# Fitting a minibinder to antitermination protein Q

The surface this binder covers on antitermination protein Q from Pandoraea is a largely hydrophobic patch of helices, bordered by loops and charged side chains. The binder, 64 residues long, meets it with its second and third helices and the loop between them. All structures and binding outcomes here are predictions, with no experimental measurements behind them.

Target sequence: MSTKRDLNVLCEEWAAWHRTRRIFVPPLPVGLLGSIQPRKVGPEPDAICSSALSFFNLAVLSLPESPEKEALYLFYIHRVSHIKRVASALGISRDAFYKRVESGRAQAYRAYCRMVECV

Starting binder: PPTLEELAASYPPEKARIMIALMRLFAENEPSDADEVLRELLRVFGIPEAELPRYRRAVERLRQ

In silico complex, binder last:
């Protein structure tokens, strides 16, 4: 196995993989649809065919509904760009939003590790 | 309804463990849009969508 991996890099790979797969996404809260503008997508990586990212996606989907799961999707999948405005619409600070994202990706990775390393 | 072990029996042990762990997480966490999450599991494991009711019943049994 490779060395410990930056979770932000993993989630960016998951998002890139996700864009190429037309996979179910839990819906945005209706109250947010009119108040967010997606970030521009940078250079698209090559399409990734990976069972590990398929399992990671299932791990994310398995998480209980929470502000952290919501923030994970807002940041990586919906790619919201004006973070201060998004945080304000959620009733939290910008720092709190980033903390939700950090917690969400840690929770997803923990669930993923339990799935694949449960021996 | 079938047990998780019966559903996973046709897979190599590593994949069977992953499927079982996922279905237990689905039962425990009750994610929204439960059928859509199960369809994604079936798609990843190459299981026909027609099998969805069988897997749904297995998850529902774990919640009882």
């Amino acid at each position: 196995m490779s060395t410990k991996r930056d979770l932000n890099v993993l989630c960016e790979e998951w998002a890139a993989w996700h864009r190429t797969r037309r996979i179910f996404v839990p819906p945005l809260p209706v109250g947010l649809l009119g108040s967010i503008q997606p970030r521009k997508v940078g250079p698209e990586p090559d399409a990734i065919c990976s069972s590990a990212l398929s399992f990671f996606n299932l791990a994310v989907l398995s998480l209980p509904e929470s502000p952290e799961k919501e923030a994970l999707y807002l940041f990586y999948i919906h790619r919201v760009s004006h973070i201060k405005r998004v945080a304000s619409a959620l009733g939290i600070s910008r720092d709190a939003f980033y903390k939700r994202v950090e917690s969400g990706r840690a929770q997803a990775y923990r669930a993923y590790c339990r799935m694949v390393e449960c021996v | 309804p079938p047990t998780l072990e019966e559903l996973a029996a046709s897979y190599p042990p590593e994949k069977a463990r992953i499927m079982i762990a996922l279905m237990r997480l689905f039962a425990e966490n009750e994610p929204s849009d439960a059928d859509e999450v199960l369809r994604e599991l079936l798609r990843v494991f190459g299981i026909p969508e027609a099998e969805l009711p069988r897997y749904r019943r297995a998850v529902e049994r774990l919640r009882q």

Each trial makes its replacements in the best design so far and is compared with that design.

## 1. D33Q

Binder D33, in the loop, rests against target F24. With D33Q, predicted affinity comes out behind that of the starting design. The variant has no reliable bound structure, so contacts cannot explain the loss.

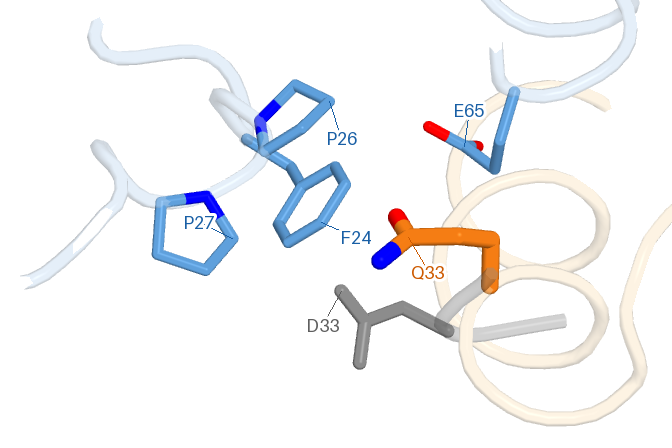
D33Q laid onto the earlier pose near target F24 and E65, with the old side chain gray, the new one orange and target residues blue. Dashes in these pictures mark polar contacts in a single prediction; a bond that most other predictions lack is treated as absent in the text.

## 2. F45I

Binder F45, in helix 3, packs against target F55. With F45I included, the binder is expected to underperform the starting design. Its placement becomes uncertain; the smaller, branched isoleucine may be a poor substitute for one aromatic ring meeting another.

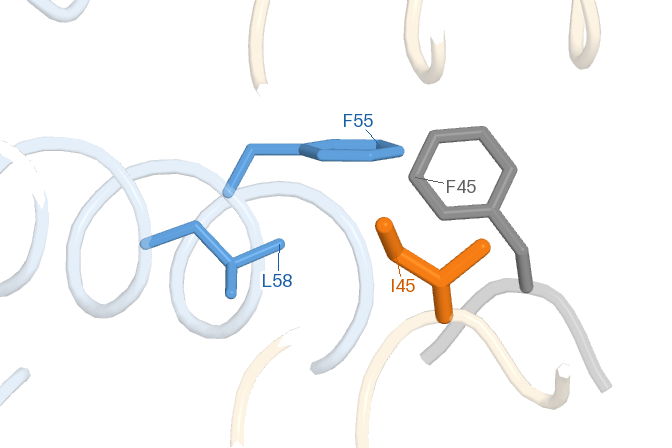
F45I with target F55 and L58.

## 3. P31R

Binder P31, in the loop, grazes target L61, L63, E65 and K69. For P31R, the prediction is weakened binding. No clear pose emerges. Proline may shape the loop, and arginine would bring positive charge near target K69.

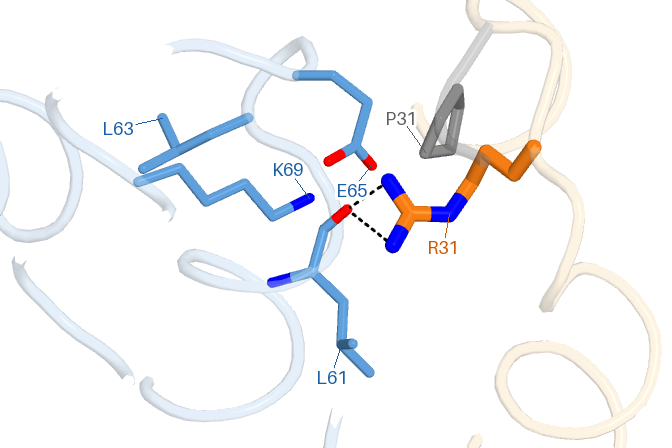
P31R with target L61, L63, E65 and K69.

## 4. F26V

Binder F26, in helix 2, lies against target S62. The binder carrying F26V underperforms the starting design in modelled binding. It cannot be placed with confidence, which suggests that the ring helps seat this version of the binder.

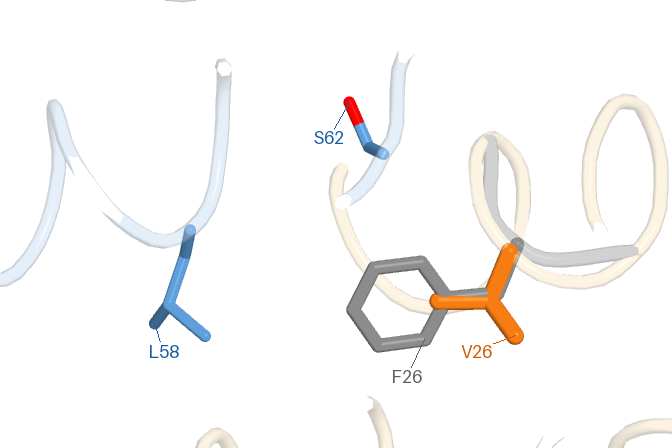
F26V laid onto the earlier pose, with target L58 and S62.

## 5. L4P and D33Q

Binder L4, in helix 1, has no lasting target contact, while D33 touches target F24. When L4P and D33Q are introduced together, predicted binding improves, and both are carried forward.

Q33 still touches F24, P4 makes no steady contact, and binder E28 gains a salt bridge to target R114. Since D33Q alone fares worse, L4P appears to help, at least alongside Q33. The contacts do not show how.

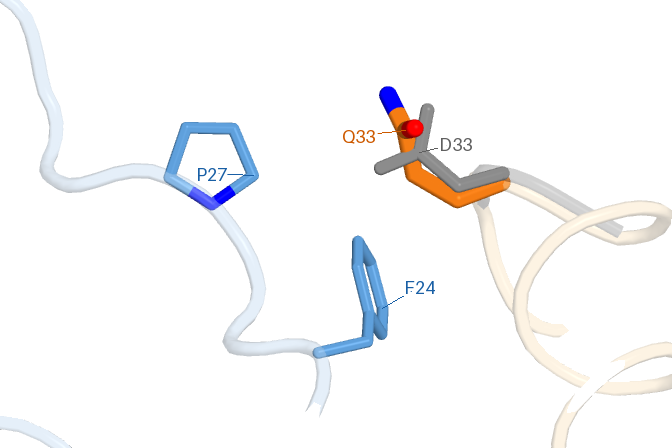
D33Q with target F24 and P27.

## 6. I18L

Binder I18, in helix 2, sits against target F55 and M115. The computed affinity of the I18L variant comes out far behind the best design so far. Leucine keeps both partners and adds target V116, so lost contacts are no explanation. Isoleucine's branching may simply fit better.

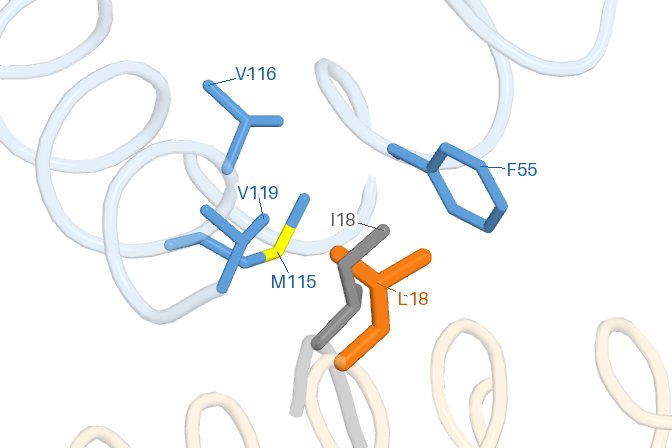
I18L with target F55, M115 and V116.

## 7. V44Q

Binder V44, in helix 3, nestles among target S54, F55 and L58. With V44Q, the binder is expected to trail the best design so far. Glutamine hydrogen-bonds to S54 and keeps L58 but loses F55, while binder R17 gains contact with target E117. These additions apparently cannot repay the lost hydrophobic packing.

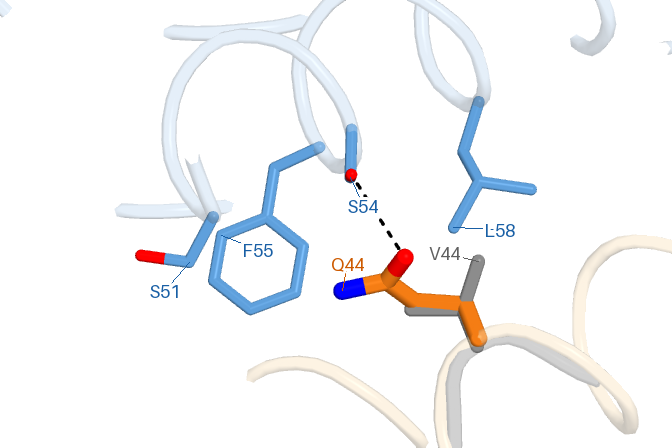
V44Q with target S54, F55 and L58.

## 8. E28S

Binder E28, in helix 2, forms the salt bridge with target R114. For E28S, the computed result is weaker binding. Serine, short and uncharged, holds no steady target contact, suggesting that the charge pair contributes.

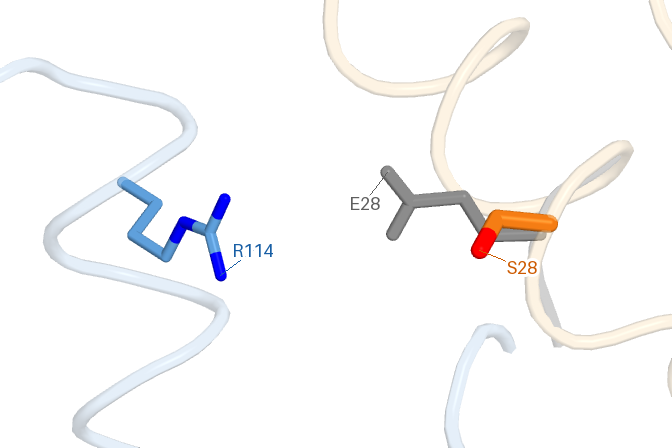
E28S with target R114.

## 9. S32V

Binder S32, in the loop, touches target E65 and hydrogen-bonds to it through both backbone and side chain. The binder carrying S32V falls far short of the best design so far in predicted binding. It finds no dependable pose. Valine lacks the hydroxyl, and its branching may also disturb the backbone bond.

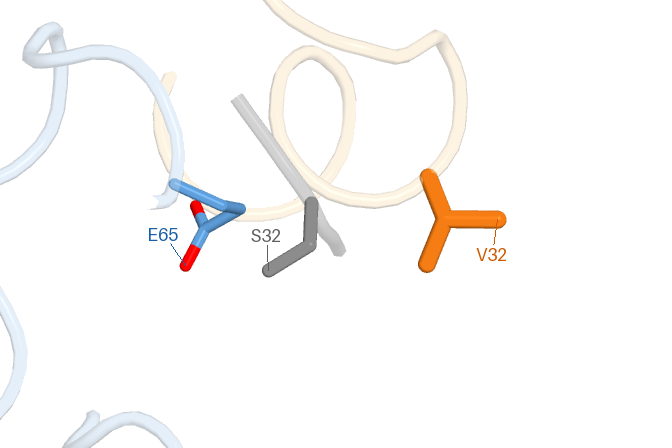
S32V laid onto the earlier pose, with target E65.

## 10. S32Y

The same serine, with its hydrogen bonds to target E65, now becomes tyrosine. When S32Y is introduced, modelled binding declines. Tyrosine keeps the backbone bond and lies against target P27 and E65, but the side-chain bond is gone. Both replacements point to a need for a hydroxyl close to the backbone.

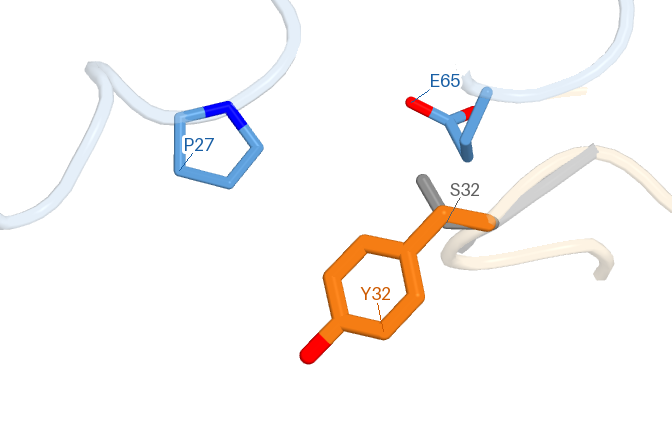
S32Y with target P27 and E65.

## 11. L41M

Binder L41, in helix 3, only brushes target L58. The predicted affinity of the L41M variant comes out far ahead of the best design so far, and the replacement is kept.

Methionine also just brushes L58, but binder L25 now reaches target R114. The flexible side chain may let the binder's helices settle differently, since its own contact hardly explains so large a gain.

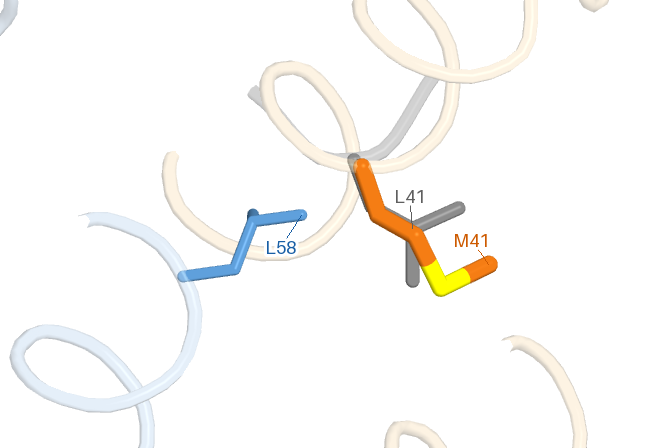
L41M with target L58.

## 12. Q33M

Binder Q33 leans on target F24. With Q33M, predicted binding tracks the best design so far closely, and Q33 stays. Methionine touches the same ring, so side-chain reach may matter more here than glutamine's amide.

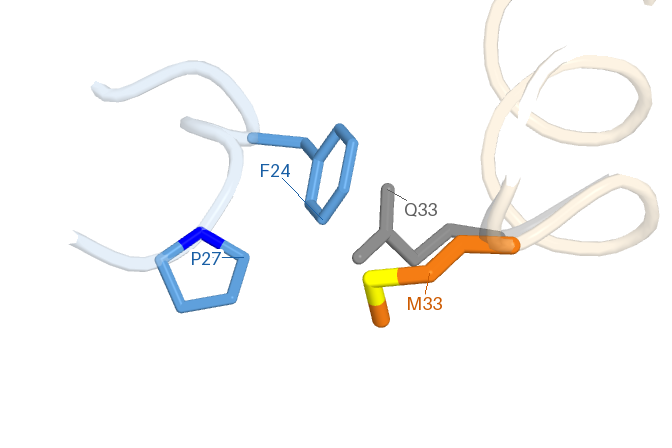
Q33M with target F24 and P27.

## 13. F26V

Binder F26 still lies against target S62, now in a design carrying L4P, D33Q and L41M. For F26V, the prediction is improved binding, and the replacement is carried forward.

Valine scarcely reaches S62, while binder A21 gains contact with target M115. A smaller residue may let helix 2 sit closer in this setting. The contrast with trial 4 shows that a replacement's effect can depend on the rest of the sequence.

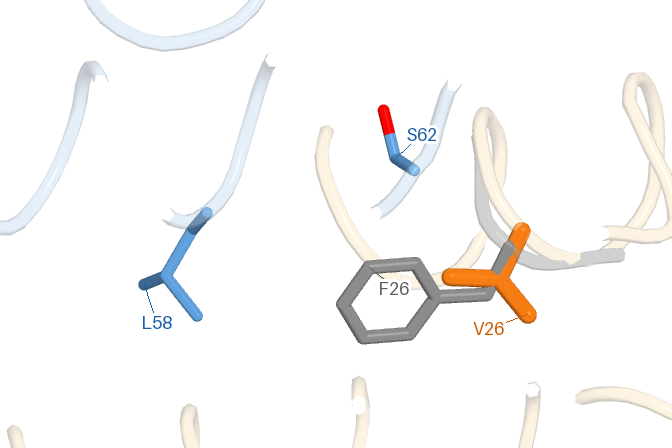
F26V with target L58 and S62.

## 14. E40V

Binder E40, in helix 3, lies along target L58 and L61. The binder carrying E40V is predicted to bind far more weakly than the best design so far. Its pose is unresolved. Although these neighbors are hydrophobic, valine may lack the reach of glutamate's carbon chain, and it is less suited to a helix.

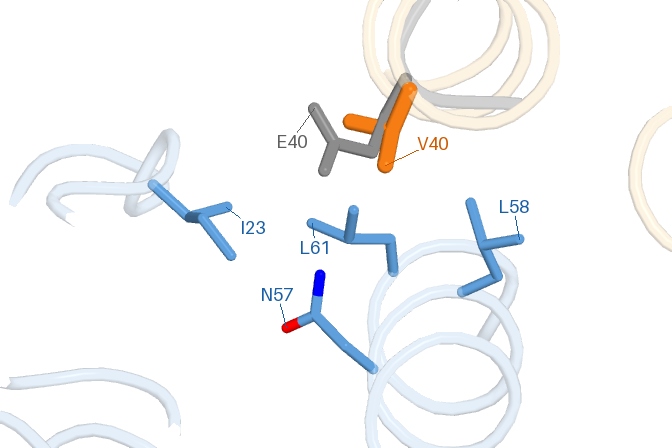
E40V laid onto the earlier pose, with target I23, N57, L58 and L61.

## 15. V37Q

Binder V37, in helix 3, presses on target L61. When V37Q is introduced, computed binding declines sharply. No trustworthy pose results, plausibly because a longer, polar side chain is costly to bury against leucine.

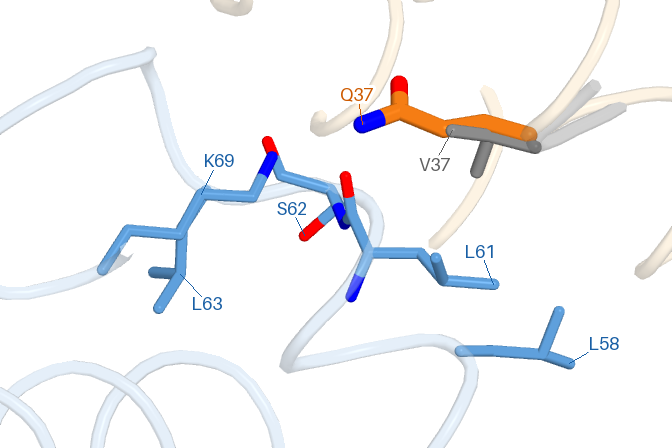
V37Q laid onto the earlier pose, with target L58, L61 and S62.

## 16. A21L

Binder A21, in helix 2, touches target M115. The modelled affinity of the A21L variant comes out far behind the best design so far. The bound arrangement is uncertain, but leucine probably crowds a spot where a methyl group fits.

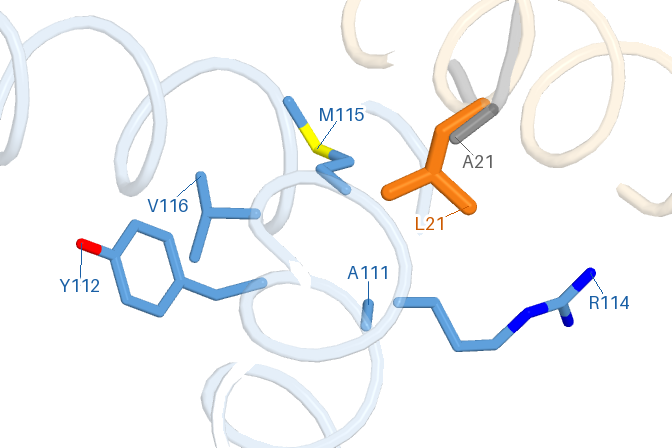
A21L laid onto the earlier pose, with target A111, R114 and M115.

## 17. N29A

Binder N29, in helix 2, hydrogen-bonds to the backbone of target S62 and touches target P64. With N29A, the binder is expected to fall well below the best design so far. It has no convincing pose. Alanine's side chain cannot form that bond, which likely helps align the helix.

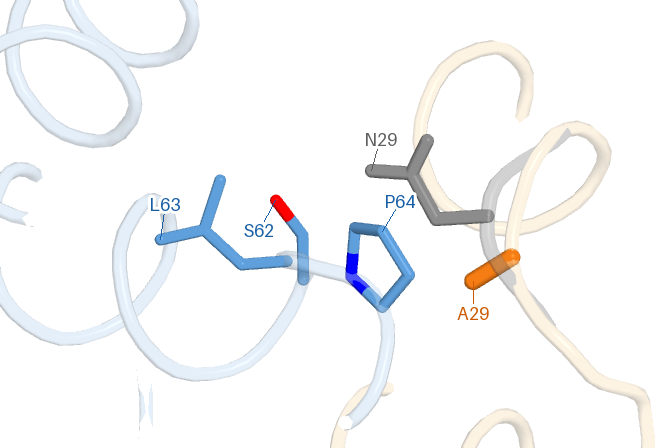
N29A with target S62, L63 and P64.

## 18. M19F

Binder M19, in helix 2, makes no consistent target contact. For M19F, the prediction is greatly weakened binding. The variant cannot be reliably positioned, and interface contacts offer no reason. A rigid ring might disrupt the binder's own packing.

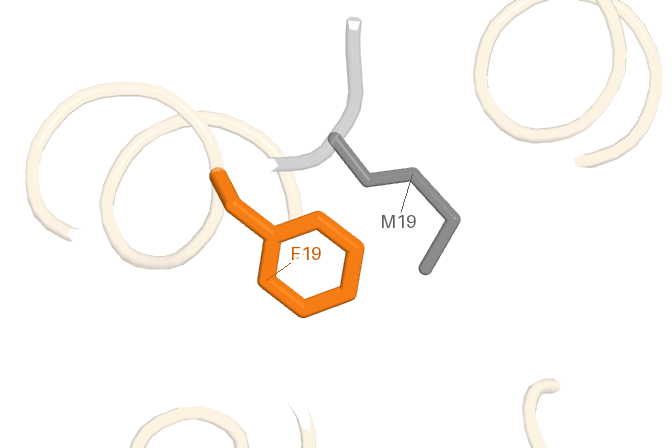
M19F, with no target residue close enough to draw.

## What this target wants from a binder

The best design overall carries L4P, F26V, D33Q and L41M. It is predicted to bind far better than the start, with a confidently modelled interface.

Final binder: PPTPEELAASYPPEKARIMIALMRLVAENEPSQADEVLREMLRVFGIPEAELPRYRRAVERLRQ

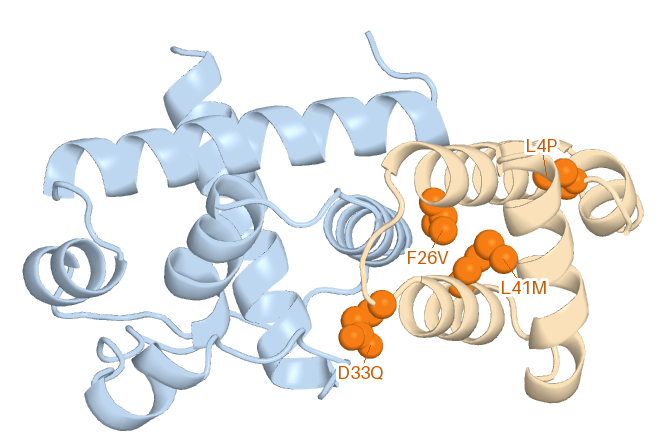
The final complex, with the target pale blue, the binder pale orange and side chains that differ from the start as orange spheres.

The predictions favor a closely fitted hydrophobic center. On binder helix 2, I18, A21, L22 and L25 gather around target M115, with isoleucine preferred at 18 and a small residue at 21. On helix 3, V37, V44 and aromatic F45 cover target L61, L58 and F55, helped by the long side chain of binder E40.

Around that center, they favor specific polar partners: binder E28 for target R114, binder N29 for the backbone of target S62, and binder S32 for target E65. Glutamine and methionine serve about equally at binder position 33, against target F24. Binder positions with little direct contact also matter, with methionine favored at 19 and 41 and proline at 31. Valine at 26 is favored only in the background containing P4, Q33 and M41.

The predictions argue against bulk at binder position 21, glutamine at 37 or 44, short branched residues at 40 or 45, and loss of the polar side chains at 28, 29 and 32.